The target was a bacterial UPF0033 domain-containing protein.

Target sequence: MAKTQDTAALSIRQVKAFLDITDVTCPLTFVKAQAALEELEAGQVLEIRLSEGEPIQNVPHSLKDEGHKILEASLNKDGTFTLFVAKNGL

Starting binder sequence: SEEAEEEIDEVFEEMLRMLSRYEGDEEARDIIILIRFFARLIKRRARRGRPDRSIRRFYYEARRYLRRASPALREERKPMLDKIRFLIDRFVPQ

Predicted starting complex, target first:
Amino acid sequence: MAKTQDTAALSIRQVKAFLDITDVTCPLTFVKAQAALEELEAGQVLEIRLSEGEPIQNVPHSLKDEGHKILEASLNKDGTFTLFVAKNGL
Amino acid sequence: SEEAEEEIDEVFEEMLRMLSRYEGDEEARDIIILIRFFARLIKRRARRGRPDRSIRRFYYEARRYLRRASPALREERKPMLDKIRFLIDRFVPQ
């Protein structure tokens, strides 16, 4: 159980794209995140800024259902969240 | 199957044709993004071949979103939703 990971920190250095969907309503939040991930190669990382509430609760779950990996989610000073997602590695 | 995915693509193209007269409209552009996403999602879930409740939950969220579409797009809402629901029911196990 001590193998908690810092793998997320290493993968963040390979961020290939940034998407801000704080002004977008559901379900377009997930849709736009998935569209941005489709532009990437497997294993590449998308950084996403999300609003609190429904987006941060639902987008990560939906992206995991598509097979992507959530590397990190963190709260920003302005109350929004930053999410790092690795594109589907199968 | 290839036949299922061709049918999904044909229905998607019909939806694009319904939206073609709204070229340049930002709301229509977002709706095109949404329906293109549905085509891919339905194919992916059909390939899994097992029950999937999440696509139906997403359908209801999309329906709620489309109910708030501008008056100009209001007439297209029900036909598009009917087509999406039909594809889900036909190709994605419950």
């Amino acid at each position: 159980m001590a193998k908690t990971q810092d793998t997320a920190a290493l993968s963040i250095r390979q961020v290939k794209a940034f998407l801000d969907i704080t002004d977008v309503t559901c379900p377009l939040t997930f849709v736009k995140a998935q569209a941005a991930l489709e532009e990437l190669e497997a294993g590449q990382v998308l950084e996403i800024r999300l609003s609190e509430g429904e987006p941060i609760q639902n987008v990560p779950h939906s992206l995991k259902d598509e097979g992507h990996k959530i590397l990190e989610a963190s709260l920003n000073k302005d109350g929004t969240f930053t999410l790092f997602v690795a594109k589907n590695g199968l | 199957s290839e036949e299922a995915e061709e049918e999904i693509d044909e229905v998607f193209e019909e939806m694009l044709r319904m939206l073609s007269r709204y070229e340049g409209d930002e709301e229509a552009r977002d709706i095109i993004i949404l329906i293109r996403f549905f085509a891919r999602l339905i194919k992916r879930r059909a390939r899994r071949g097992r029950p999937d409740r999440s696509i139906r939950r997403f359908y209801y969220e999309a329906r709620r979103y489309l109910r708030r579409a501008s008056p100009a797009l209001r007439e297209e809402r029900k036909p598009m939703l009917d087509k999406i629901r039909f594809l889900i029911d036909r190709f994605v196990p419950q």

All structures and binding effects described here were predicted by computation, not measured in a laboratory.

## Round 1

The predicted result of p.Arg40Leu, p.Tyr65His and p.Arg74Ala was a setback. In the starting binder, Arg40 (helix 2) formed a salt bridge with target Glu38, Tyr65 (helix 3) lay against target Pro27 and Leu28, and Arg74 (helix 4) made no lasting contact. The variant could not be placed reliably on the target. Leucine cannot pair with an acid, and histidine offers less nonpolar surface than tyrosine, so either could have contributed.

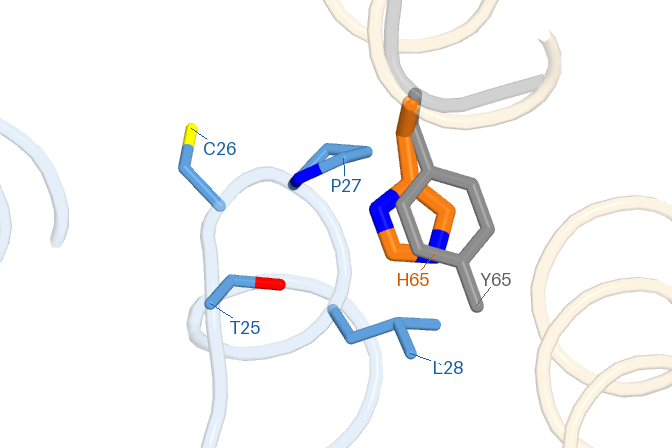
p.Tyr65His overlaid on the earlier pose beside target Thr25, Cys26, Pro27 and Leu28, with the old side chain gray, the new one orange and target residues blue. These views use one predicted model apiece and draw its polar contacts as dashes; the description keeps to bonds found in a majority of the models.

## Round 2

Binding was modelled for p.Leu34Val with p.Ser54Arg, which together hurt it. Binder Leu34 (helix 2) had grazed target Pro27, Leu28 and Val31, and Ser54 (helix 3) had grazed target Asp65. No dependable pose emerged, which these marginal contacts did not explain. The starting design remained the running best.

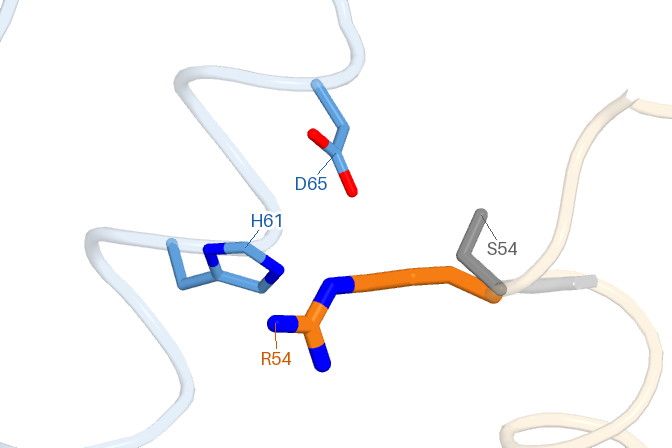
p.Ser54Arg overlaid on the earlier pose, with target His61 and Asp65.

## Round 3

Carrying p.Ile33Leu, p.Pro51Ser and p.Glu61Ser, the binder was predicted to bind better than the running best. Binder Glu61 (helix 3) had rested against target Cys26, close to the like-charged target Glu54, whereas Ser61 met target Pro27. Relief of that repulsion was a plausible, though not isolated, cause. Leu33 (helix 2) only brushed target Val31, as isoleucine had, and loop position 51 stayed out of contact. All three mutations were carried forward.

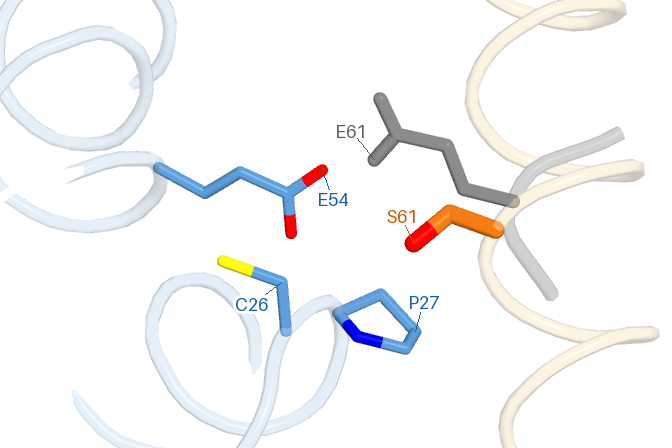
p.Glu61Ser with target Cys26, Pro27 and Glu54.

## Round 4

The pair p.Ser54Arg and p.Lys78Gln was predicted to be neutral for binding, relative to the running best. Binder Ser54 had no persistent contact in this background, while the longer, positive Arg54 reached target Asp65 and formed a salt bridge. Position 78 (helix 4) did not engage the target. The added ion pair thus brought no evident net gain, and neither mutation was kept.

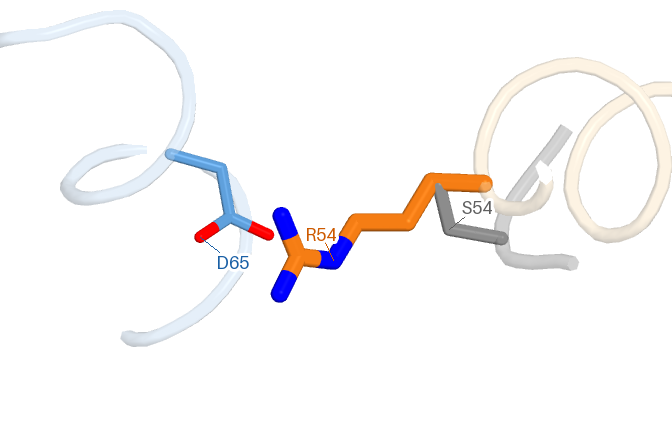
p.Ser54Arg with target Asp65.

## Round 5

For p.Met18Leu, p.Leu34Val and p.Ile35Leu, the computed outcome was a setback. Binder Val34 settled against target Val31, replacing leucine's glancing contacts, and binder Phe37 gained contact with target Glu66. Positions 18 (helix 1) and 35 (helix 2) stayed clear of the target. The contacts did not account for the decline, and the set was dropped.

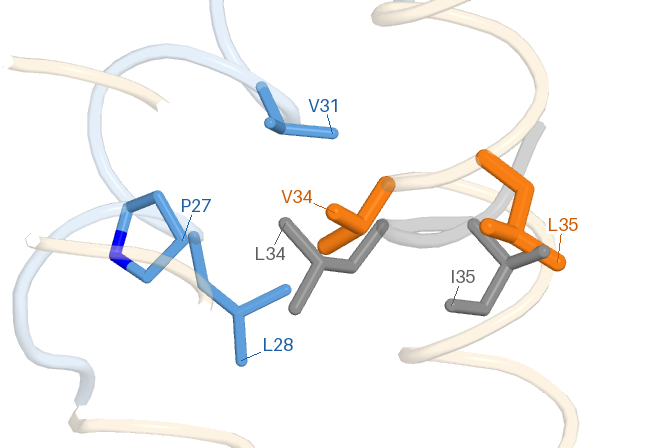
p.Leu34Val and p.Ile35Leu with target Pro27, Leu28 and Val31.

## Round 6

Evaluation of p.Glu6Arg, p.Glu76Ile and p.Ile88Phe indicated that they helped predicted binding. Binder position 6 (helix 1) and positions 76 and 88 (helix 4) had no consistent target contact before or after. An indirect effect through the fold, or through removal of negative charge, was possible but not established. All three entered the running best.

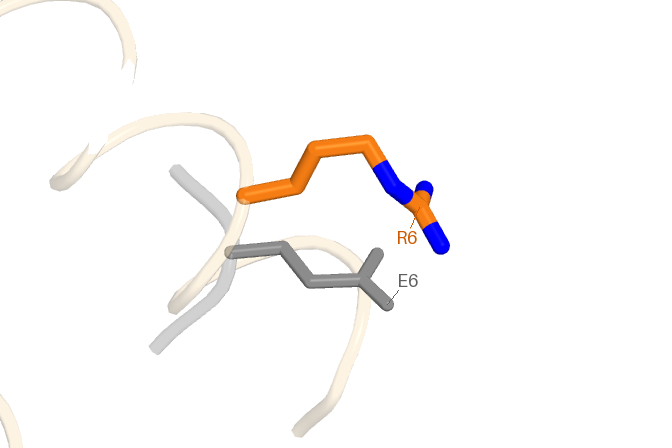
p.Glu6Arg, with no target residue near enough to be drawn.

## Round 7

With p.Leu33Phe, p.Arg40Gln and p.Arg57His, the binder was expected to bind far worse than the running best. Binder Arg40 and Arg57 (helix 3) had formed salt bridges with target Glu38 and Asp65, respectively, and neither replacement held a contact. Phe33 leaned on target Ala35, where leucine had skimmed Val31 and Lys32. Losing positive charge opposite these acids probably mattered, although the bulkier ring might also have contributed. The variant was discarded.

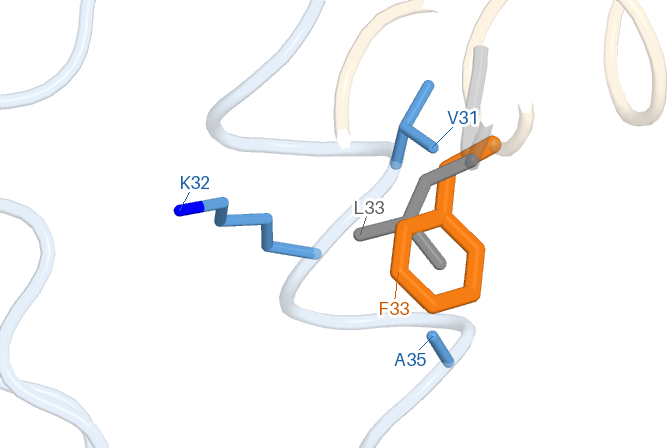
p.Leu33Phe with target Val31, Lys32 and Ala35.

## Round 8

The combination of p.Ser54Arg and p.Met80Leu was computed to be beneficial for binding the target. Unlike the unengaged serine, binder Arg54 lay along target Glu66 and formed a salt bridge with it. Position 80 (helix 4) made no contact, but binder Asp30 added packing against target Lys32, and Leu33 against target Ala35. Arginine suited this acidic patch chemically, yet rounds 2 and 4 had shown no gain with it, so any benefit appeared to depend on the surrounding sequence. Both mutations were retained.

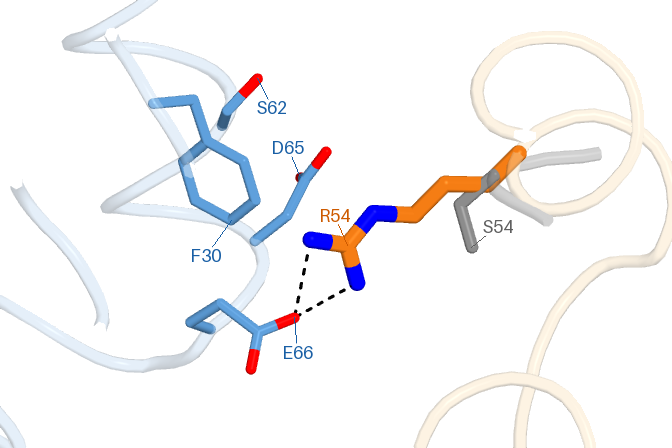
p.Ser54Arg with target Phe30, Ser62, Asp65 and Glu66.

## Round 9

The prediction for p.Leu34Val with p.Ile42Val was an improvement. Binder Val34 nestled against target Pro27, which leucine had only grazed, while position 42 (helix 2) remained out of contact. Binder Leu33 and Phe37 gained packing against target Val31, and Asp30 lost its packing against target Lys32. The smaller valine may have let helix 2 seat more closely, but only in this context, since it had accompanied setbacks in rounds 2 and 5. Both mutations were carried forward.

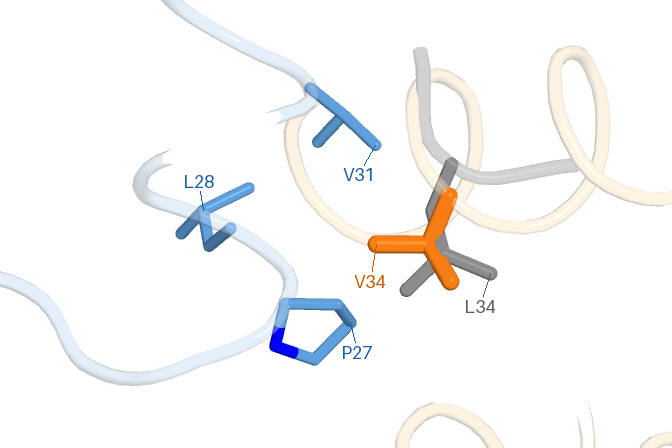
p.Leu34Val with target Pro27, Leu28 and Val31.

## Round 10

Binding was computed for p.Asp30Lys with p.Leu33Ile, which hurt it severely. Binder Asp30 (helix 2) had touched target Leu28 and formed a salt bridge with target Lys32. In the variant the pose shifted: Lys30 met target Val31, and position 33 moved from target Val31, Lys32 and Ala35 to Phe30, Gln34, Ala35 and Glu38.

Binder Arg29 gained a hydrogen bond to the target Ala35 backbone and a salt bridge with Glu38, but binder Val34 left target Pro27, and Phe37 left Val31 and Gln34. Charge reversal opposite target Lys32 was the likelier cause, as earlier designs had accommodated Ile33. Neither mutation was kept.

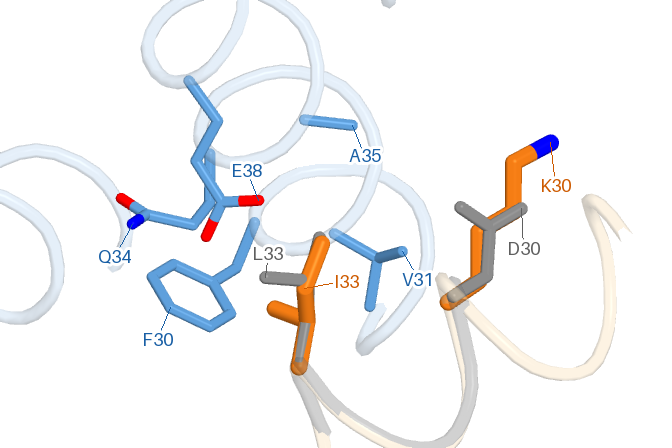
p.Leu33Ile and p.Asp30Lys, with the old binder overlaid on the new pose, beside target Phe30, Val31, Gln34, Ala35 and Glu38.

## Round 11

Carrying p.Ile8Val and p.Arg45His, the binder was predicted to bind like the running best. Position 8 (helix 1) never engaged the target. Binder Arg45 (helix 2) had paired with target Glu66 in the starting design but no longer did, so histidine had no salt bridge to disrupt. The running best was unchanged.

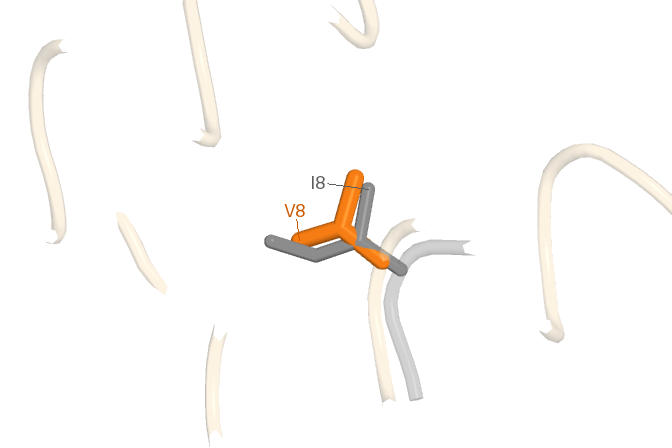
p.Ile8Val, with no target residue within drawing distance.

## Round 12

Together, p.Glu2Arg, p.Ile35Leu and p.Lys78Gln were likely neutral for modelled binding. These binder positions, in helices 1, 2 and 4, lacked regular target contacts with either side chain. Binder Phe37 lost its contact with target Val31 at no apparent cost. The mutations were not adopted.

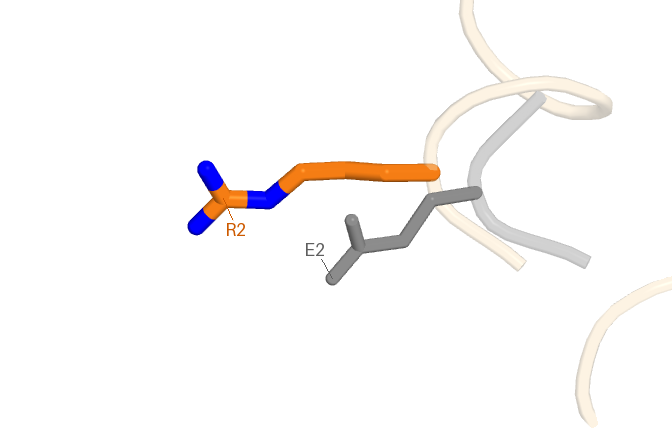
p.Glu2Arg, with no target residue close enough to show.

## Round 13

For p.Met18Leu with p.Ile84Ser, the prediction was a neutral change. Neither binder position 18 nor 84 (helix 4) engaged the target before or after, which may explain why even a nonpolar-to-polar exchange was tolerated. The running best stood.

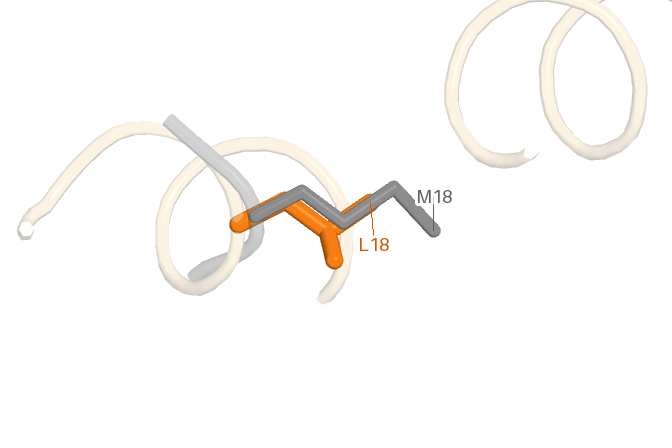
p.Met18Leu, with no target residue nearby to draw.

## Round 14

When p.Phe37Gln and p.Arg40Glu were evaluated, they hurt predicted binding. Binder Phe37 (helix 2) had spanned target Phe30, Val31, Gln34 and Glu66, whereas Gln37 reached only Phe30 and Val31. Binder Glu40 lost arginine's salt bridge with target Glu38. A polar amide on a nonpolar patch and an acid in place of an acid's partner were both plausible liabilities. The pair was rejected.

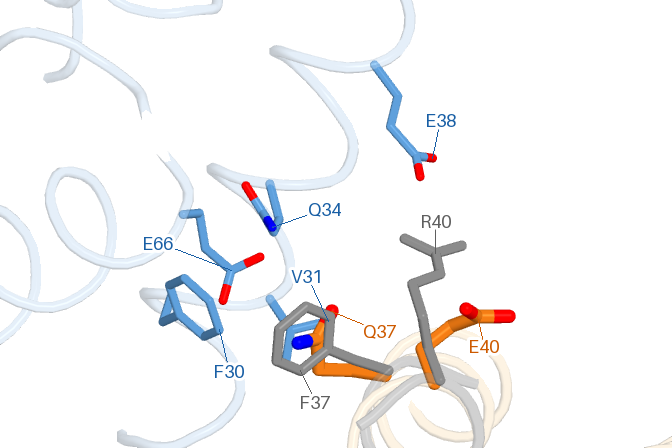
p.Phe37Gln and p.Arg40Glu with target Phe30, Val31, Gln34, Glu38 and Glu66.

## Round 15

With p.Leu16Val and p.Ile55Thr, the binder was expected to bind about as well as the running best. Binder positions 16 (helix 1) and 55 (helix 3) had no stable target contact in either form. As in round 12, binder Phe37 parted from target Val31 without evident penalty. Neither mutation was retained.

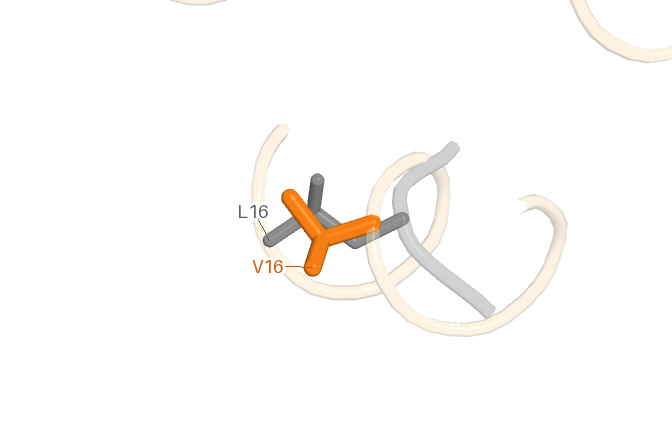
p.Leu16Val, with no target residue in range to be drawn.

## Round 16

The set p.Leu33Lys, p.Val34Ala and p.Phe37Ser was predicted to be strongly detrimental to binding. Binder Leu33 had covered target Val31, Lys32 and Ala35, Val34 had met Pro27, and Phe37 had lain across Phe30, Val31, Gln34 and Glu66. The variant had no reliable placement, probably because helix 2 lost much of its hydrophobic face and gained a positive charge near target Lys32. It was discarded.

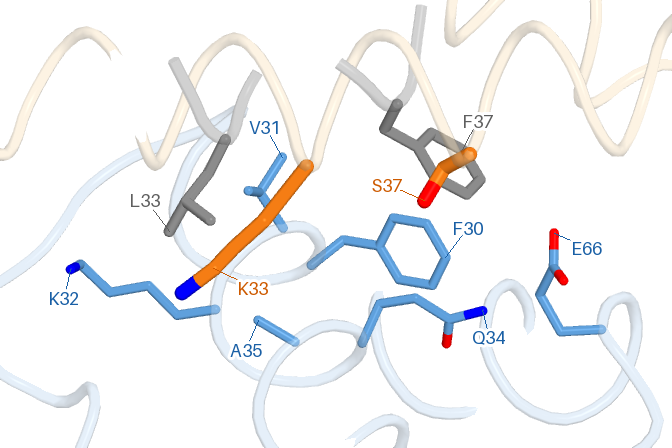
p.Phe37Ser and p.Leu33Lys with target Phe30, Val31, Lys32, Gln34, Ala35 and Glu66.

## Round 17

The computed outcome of p.Glu26Ile, p.Arg54Lys and p.Ala62Leu was a large setback. Binder Arg54 had by now formed salt bridges with both target Asp65 and Glu66, but lysine, lacking the broad guanidinium group, held only Asp65. Binder Glu26 (helix 2) and Ala62 (helix 3) had lightly touched target Lys32 and Pro27, respectively, and their replacements did not. Binder Leu33 lost target Val31, and Val34 moved from target Pro27 to Val31. The penalty could not be assigned to one mutation, and none was kept.

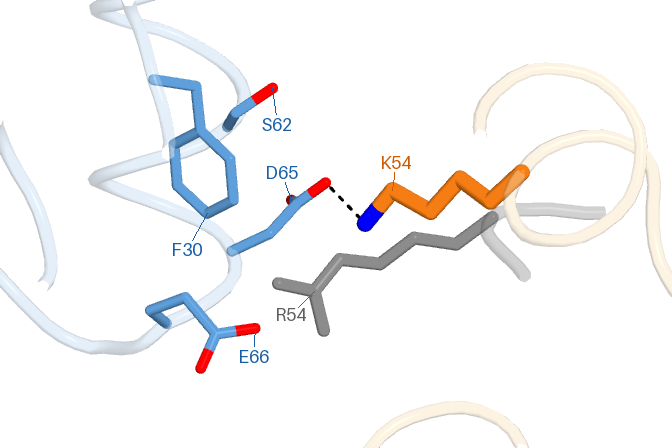
p.Arg54Lys with target Phe30, Ser62, Asp65 and Glu66.

## Final design and target preferences

The best design overall came from round 9 and combined the mutations of rounds 3, 6, 8 and 9. It was predicted to bind far better than the starting design, with a confidently modelled interface.

Final binder sequence: SEEAEREIDEVFEEMLRMLSRYEGDEEARDIILVIRFFARLVKRRARRGRSDRRIRRFYYSARRYLRRASPALREIRKPLLDKIRFLFDRFVPQ

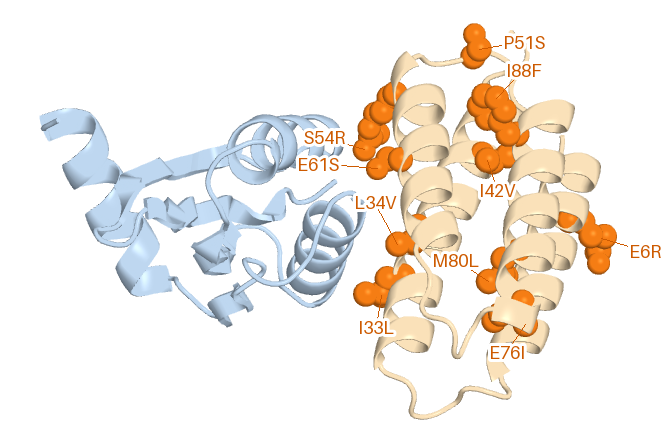
The final complex, with the target pale blue, the binder pale orange and side chains that differ from the start as orange spheres.

The predictions favored a hydrophobic center on binder helices 2 and 3. Leu33 covered target Val31 and Ala35, and the aromatic Phe37 covered target Phe30, Val31 and Gln34. Around target Pro27 sat the compact Val34, the small, uncharged Ser61, and the rings of Phe58 and Tyr65, which also reached target Val31 and Leu28, respectively.

Complementary charges bordered this center: binder Asp30 opposite target Lys32, Arg40 opposite Glu38, Arg44 opposite Glu66, and Arg54 between Asp65 and Glu66. Val34 and Arg54 accompanied gains only in some backgrounds, and every mutation was tested alongside others, so individual roles remained inferences.

The predictions disfavored variants with a positive residue at binder position 30, polar residues at 33 or 37, any tested replacement of Arg40, or lysine in place of Arg54. They also suggested avoiding an acid at binder position 61, near target Glu54.